The target was the bacterial RNA chaperone Hfq: MVKTKINIQDQYLNNVRREKAQVSVRLVSGVDLEGSLKAFDNFCVVLKSGDTYHLLYKHAIESVRPFTPLKKFEAIYENF

The starting binder was an antibody Fv, with each chain numbered sequentially: VH: EVQLVQSGGGLVKPGGSLRLSCAASGITISNSYMSWVRQAPGKGLEWVSVINSLGSTYYADSVKGRFTISRDNSKNTLYLQMNSLRAEDTAVYYCARRRSPHTPPELEFYWGQGTLVTVSS VL: DIQMTQSPSSLSASVGDRVTITCRASQSIKGIFNWYQQKPGKAPKLLIYATKNLQSGVPSRFSGSGSETEFTLTISSLHPDDFATYYCQQYDASFRWTFGQGTKVEIK

Here is the predicted structure of the unmutated complex.
Amino acid sequence: MVKTKINIQDQYLNNVRREKAQVSVRLVSGVDLEGSLKAFDNFCVVLKSGDTYHLLYKHAIESVRPFTPLKKFEAIYENF
Amino acid sequence: EVQLVQSGGGLVKPGGSLRLSCAASGITISNSYMSWVRQAPGKGLEWVSVINSLGSTYYADSVKGRFTISRDNSKNTLYLQMNSLRAEDTAVYYCARRRSPHTPPELEFYWGQGTLVTVSS
Amino acid sequence: DIQMTQSPSSLSASVGDRVTITCRASQSIKGIFNWYQQKPGKAPKLLIYATKNLQSGVPSRFSGSGSETEFTLTISSLHPDDFATYYCQQYDASFRWTFGQGTKVEIK
């Protein structure tokens, strides 16, 4: 059993969406925007913040932090 | 040290208006989630309103359309404009700030000292 | 909207007693769940954040537990300073805060 290719970004964001986890997104501007991850692709993340859907460009995102730990992602991370 | 200092309360007749102020020091409120919470005499805490880091606002149903939360970044001050006041709006009003999940595990809510608003004939 | 109901609404207890306060949510909590202590004429003071973590300066006799719809604050041995009203609170990324109705702990 060999992990030949790991896309940590995709794994993390997929687990956020699958667990319906709420997250805080810190933008490079220093702003924290809280919401639910609705979609993402290679360049963008769609975050529902309150009643508003935001299209966030990934290069403007400093970090993503869940309100509570991601159960499945923590299991994967611990096997590194 | 973070401090939230409130002012602007008082006695007002039903249908009247008041503006509450909450001056912050030790933090920049433009990047913060700021809320108003009220407590009627002898009752529990009731969330009233929030303004987020981008300036979007949300309200409890009981005050929607009558109250407006805002902030003045140059004065680092949060406001609650209360219009069409009713007797049931009588309460101590607190401004409050919470830290984002990006802060260390020590999540502190900062609360103002409270401002009494009395709505009475 | 999430409703949170505390049990009991009030209780009388003596110094040294074990006190347990329960908060039940109408829906599974997906955000942050906290406990506050409030004394008359004062703003609420955070005791427990994120279900089980003691805020700095809070005595270890306070503990929190729970998940989903049921959360518990426990005071293992009541002290004179612990006579107060306790509130559960949750918030999430919808920005709305929800408080329980409070539990008043009185000296017997």

The site lay across Hfq strands bearing S24, R26, D32, E34 and R65, with Q22, G50 and F67 in adjoining loops. The heavy chain met mainly the strands, and the light chain reached the loops. All structures and effects were computed, not measured, with each outcome drawn from a comparison of predicted interface scores.

## Candidate 1

The first candidate combined S to R at heavy position 53 and L to Y at heavy position 54, both in CDR-H2, with A to K at light position 93 in CDR-L3. It ranked far worse than the start. The original residues had fitted closely against Hfq D32, V31 and Q22, respectively. The larger replacements may have crowded the interface, but no reliable pose emerged and none could be blamed individually.

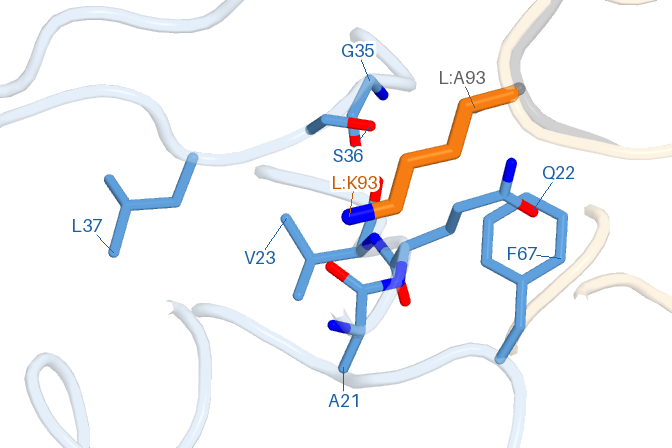
Light A93K, overlaid on the earlier pose near Hfq Q22, G35 and S36, with the old side chain gray, the new one orange and target residues blue. These views use one predicted model apiece and draw its polar contacts as dashes; some don't hold up in repeat predictions, and the text doesn't count them.

## Candidate 2

Changing D to M at light position 92, in CDR-L3, was predicted to be deleterious. Both side chains rested against Hfq Q22, so the contacts did not explain the decline.

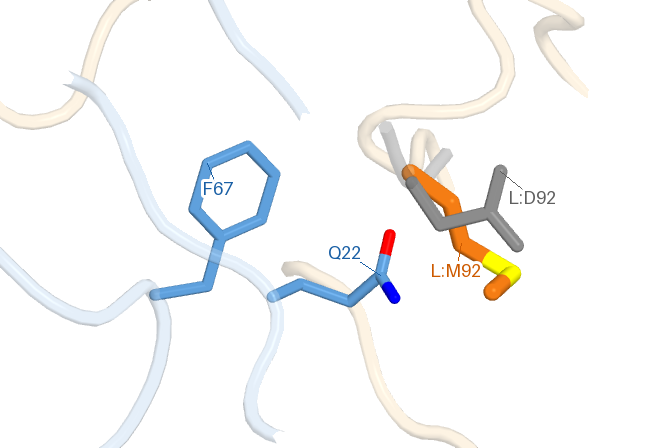
Light D92M with Hfq Q22 and F67.

## Candidate 3

The mutation of H to D at heavy position 102, in CDR-H3, was inferior by the score. Histidine had hydrogen-bonded to Hfq S24 and S63 while lying against V25, R26 and R65. Aspartate formed a salt bridge with R26 but gave up that fit and approached the like charge of Hfq D32, probably a poor exchange.

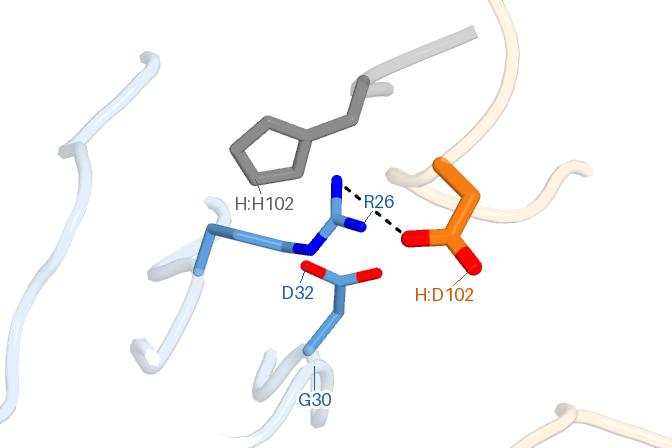
Heavy H102D near Hfq R26, G30 and D32, with the old binder overlaid on the new pose.

## Candidate 4

Replacing R with W at heavy position 98, in CDR-H3, was predicted to be neutral. The salt bridge to Hfq E34 disappeared, and tryptophan found no stable contact. Heavy Y33 moved its hydrogen bond from the backbone of E34 to the side chain, perhaps compensating.

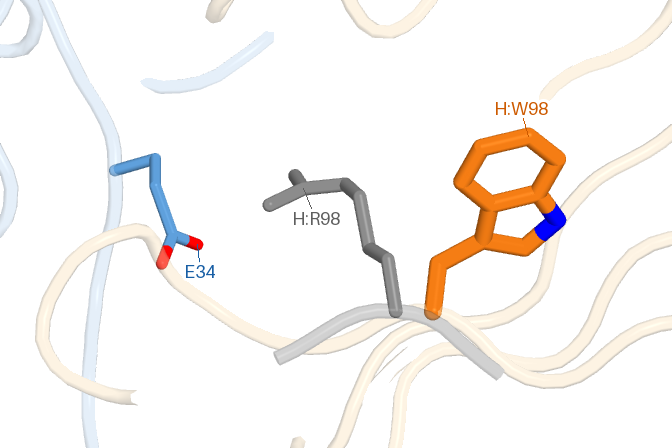
Heavy R98W with Hfq E34.

## Candidate 5

With K to R at light position 30, in CDR-L1, the ranking hardly moved. Lysine had only grazed Hfq K20 and Q22, whereas arginine lay against K20 and hydrogen-bonded to its backbone. Contacts at this edge apparently added little.

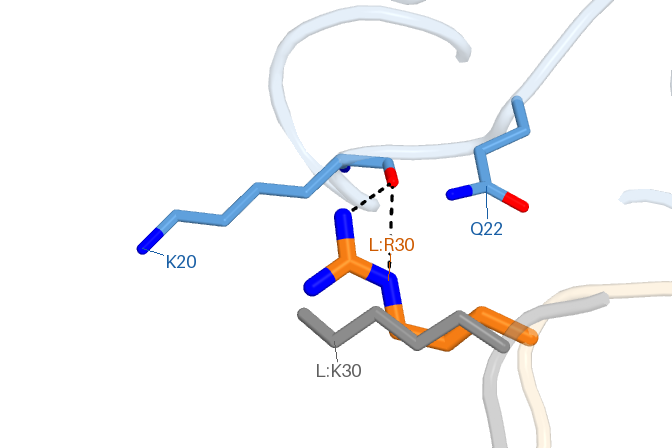
Light K30R with Hfq K20 and Q22.

## Candidate 6

R to T at heavy position 98 was joined by two CDR-L3 mutations, Y to W at light position 91 and R to E at light position 96. The candidate was far inferior by the score, and the start remained the running best. Heavy R98 had paired with Hfq E34 and light Y91 had touched F67, while light R96 had no consistent partner. Removing positive charge and adding negative charge near an acidic surface may have hurt, but without a trustworthy pose the cause stayed uncertain.

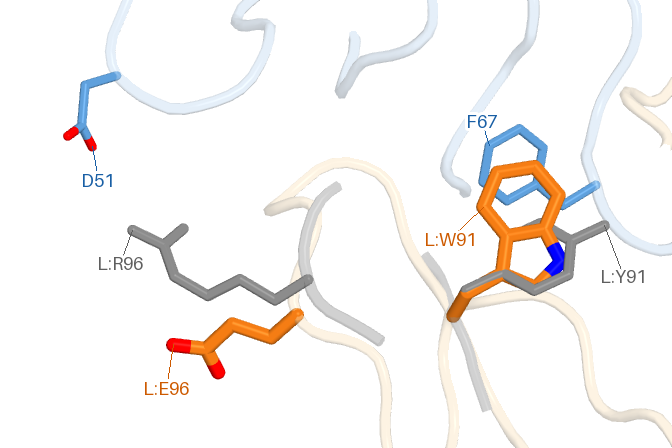
Light Y91W and R96E with Hfq D51 and F67.

## Candidate 7

The mutation of P to I at heavy position 101, in CDR-H3, ranked better and was carried forward. Isoleucine kept proline's packing on Hfq S24 and F67 and its backbone hydrogen bond to R65, adding packing on R65 and a backbone hydrogen bond to E34. Proline lacks an amide hydrogen, so freeing that donor while retaining a nonpolar side chain plausibly explained the gain.

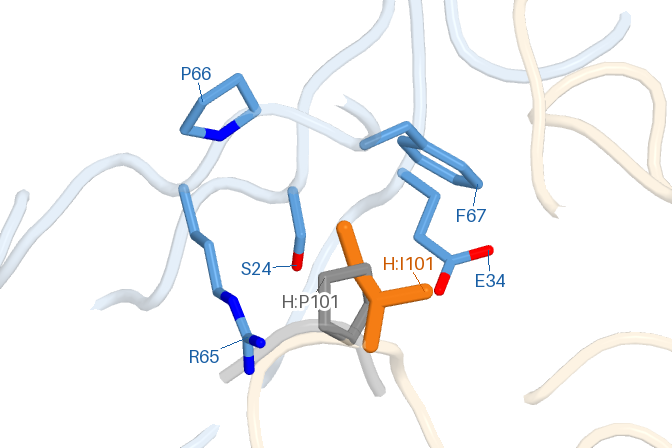
Heavy P101I with Hfq S24, E34, R65 and F67.

## Candidate 8

Substituting F for H at heavy position 102 ranked worse than the running best. Phenylalanine covered much the same Hfq surface but could not hydrogen-bond to S24 or S63, and heavy I101 lost its bond to E34. A ring alone seemed insufficient without histidine's polar nitrogens.

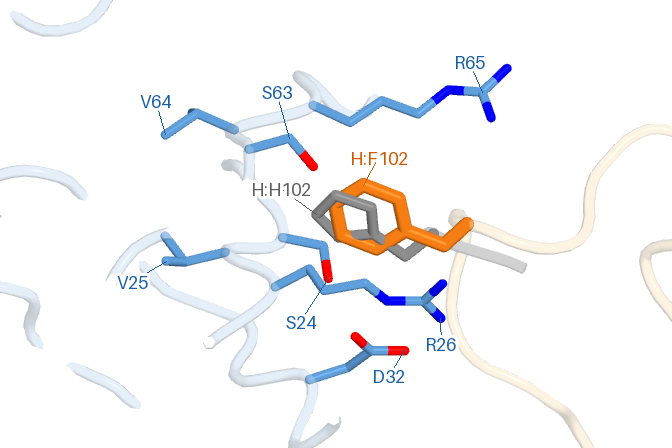
Heavy H102F with Hfq S24, R26, D32, S63 and R65.

## Candidate 9

Changing S to N at heavy position 53 was predicted to be beneficial, and this became the running best. Serine had by now nearly lost contact with Hfq D32, and the slightly longer asparagine restored the hydrogen bond to its backbone. New contacts from light K30 to the backbone of Hfq E19, and from light E68 to Hfq K71, may also have contributed.

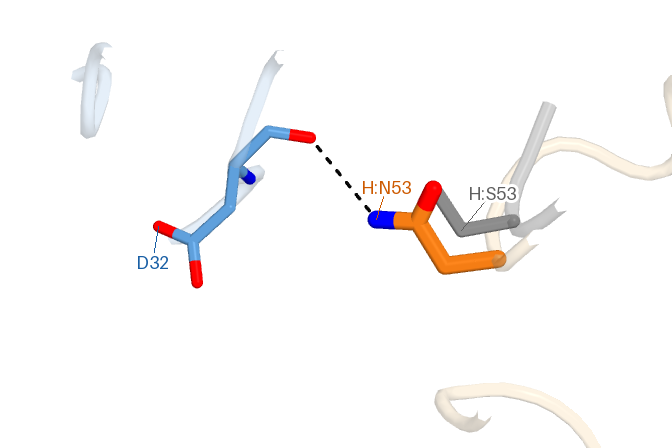
Heavy S53N with Hfq D32.

## Candidate 10

I to V at heavy position 101 and E to W at heavy position 106, both in CDR-H3, accompanied K to T at light position 30. Together they were predicted to be neutral and were not retained. Valine preserved the backbone bond to Hfq E34 and the packing on F67. Tryptophan merely brushed Hfq R65, where glutamate had made no lasting contact, and threonine traded lysine's hydrogen bond to Hfq E19 for one to Q22. Small gains and losses may have cancelled.

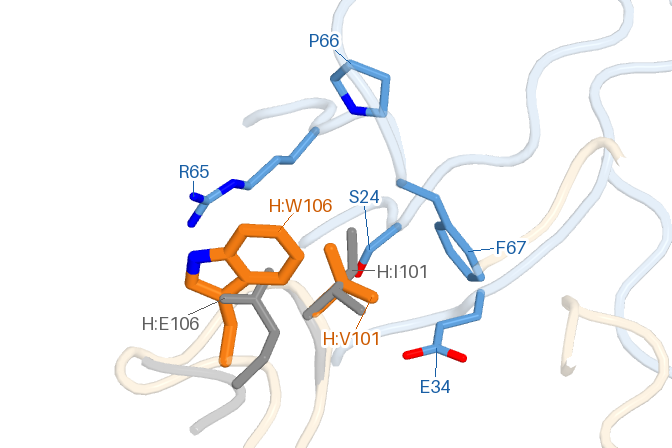
Heavy I101V and E106W with Hfq S24, E34, R65 and F67.

## Candidate 11

The mutation of N to R at heavy position 53 proved inferior by the score. Arginine formed a salt bridge with Hfq D32 in place of asparagine's backbone hydrogen bond. An exposed ion pair made by a long, flexible side chain may have been worth less than the short bond it displaced.

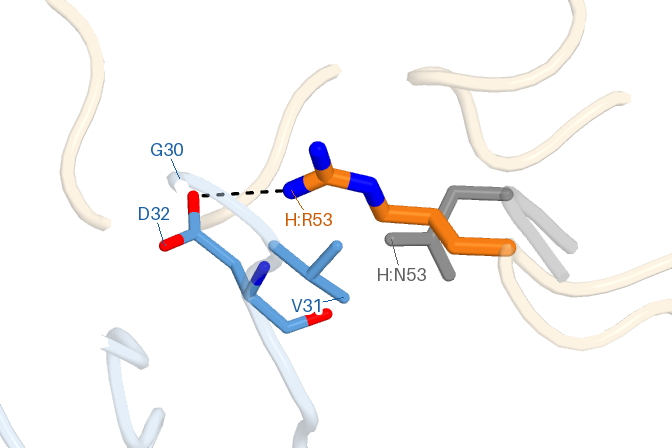
Heavy N53R with Hfq G30, V31 and D32.

## Candidate 12

Exchanging I for L at heavy position 101 left the ranking essentially unchanged, and isoleucine stayed. Leucine kept the backbone bonds to Hfq E34 and R65 and the contact with F67, while its other packing shifted from S24 and R65 to E34. The exact branching of the side chain appeared to matter little.

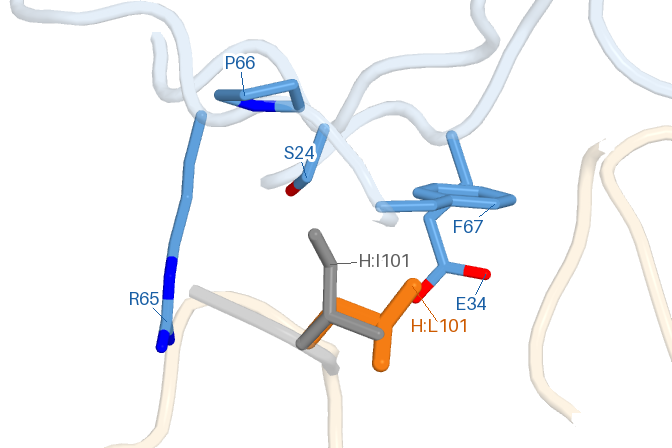
Heavy I101L with Hfq S24, E34, R65 and F67.

## Candidate 13

This candidate carried Y to H at heavy position 33 in CDR-H1, with S to G at heavy position 100 and I to V at heavy position 101 in CDR-H3. It was superior by the score and became the running best. Histidine barely reached Hfq E34, against which tyrosine had packed, and glycine gave up serine's hydrogen bond to D32. Valine still touched Hfq S24 and F67 and bonded to E34 through its backbone, while heavy H102 gained a hydrogen bond to the backbone of S24. Smaller residues may have let the loop settle more closely, although no single mutation could be credited.

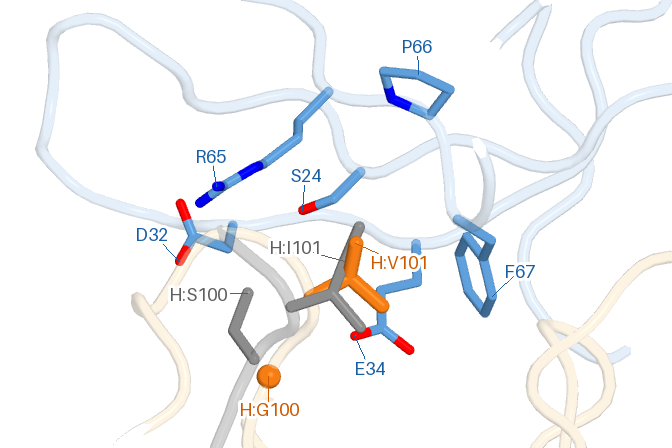
Heavy I101V and S100G with Hfq S24, D32, E34, R65 and F67.

## Candidate 14

The change from D to S at light position 92 was predicted to be neutral and was not kept. Aspartate had lain against Hfq Q22, whereas serine only skimmed Q22 and F67. Given the earlier decline with methionine, the position seemed to suit a small polar residue, charged or not.

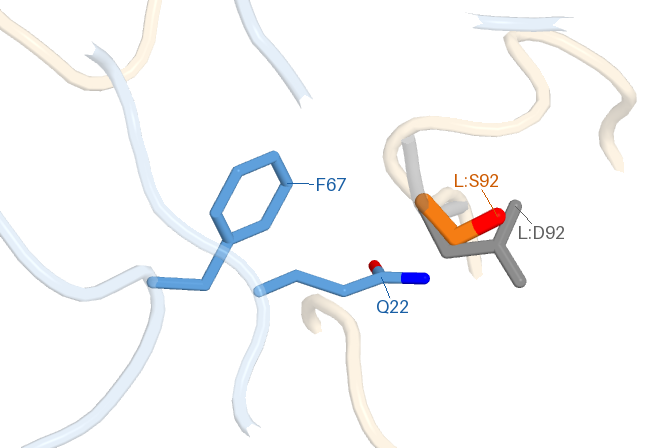
Light D92S with Hfq Q22 and F67.

## Candidate 15

V to L at heavy position 101 and H to L at heavy position 102 were combined with S to A at light position 94, in CDR-L3. The result ranked worse. Heavy L101 lost the backbone bond to Hfq E34 and made one to R65. Heavy L102 kept much of histidine's packing but lacked its hydrogen bonds to Hfq S24 and S63, while light position 94 stayed only marginally in touch with Hfq G50. The earlier single mutations made the loss of histidine the likeliest cause.

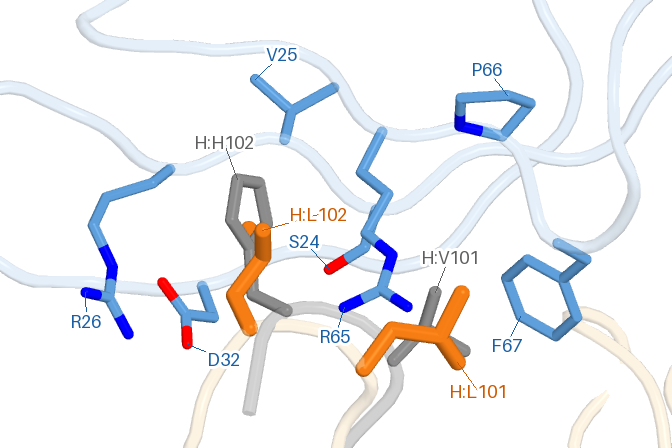
Heavy H102L and V101L with Hfq S24, R26, D32, R65 and F67.

## The resulting design

Candidate 13 was the overall best, ranking far better than the start with a confidently predicted interface. It carried heavy H33, N53, G100 and V101 with an unchanged light chain: VH: EVQLVQSGGGLVKPGGSLRLSCAASGITISNSHMSWVRQAPGKGLEWVSVINNLGSTYYADSVKGRFTISRDNSKNTLYLQMNSLRAEDTAVYYCARRRGVHTPPELEFYWGQGTLVTVSS VL: DIQMTQSPSSLSASVGDRVTITCRASQSIKGIFNWYQQKPGKAPKLLIYATKNLQSGVPSRFSGSGSETEFTLTISSLHPDDFATYYCQQYDASFRWTFGQGTKVEIK

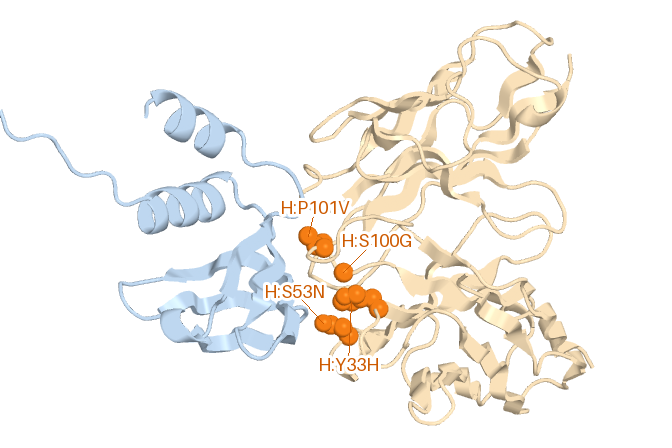
The final complex, with Hfq pale blue, the binder pale orange and side chains differing from the start as orange spheres.

The predictions favored an interface centered on CDR-H3. Heavy position 102 was best served by histidine, which both packed across the Hfq strands and hydrogen-bonded to S24 and S63. Heavy position 101 suited a branched aliphatic residue beside Hfq F67, with a backbone free to bond to E34, and heavy position 53 suited asparagine, reaching the backbone of Hfq D32. Heavy H33 and G100 were favored only as part of a combination. Around this core, light I32, A93 and F95 lay against Hfq F67, Q22 and G50, respectively, and heavy R98 and light R96 paired with Hfq E34 and D51, although the R98 bridge had seemed dispensable when removed alone.

The predictions disfavored acidic or purely hydrophobic residues at heavy 102, proline at heavy 101, arginine at heavy 53 and methionine at light 92. Overall, they rewarded close packing and hydrogen bonds along the Hfq strands more than newly introduced salt bridges.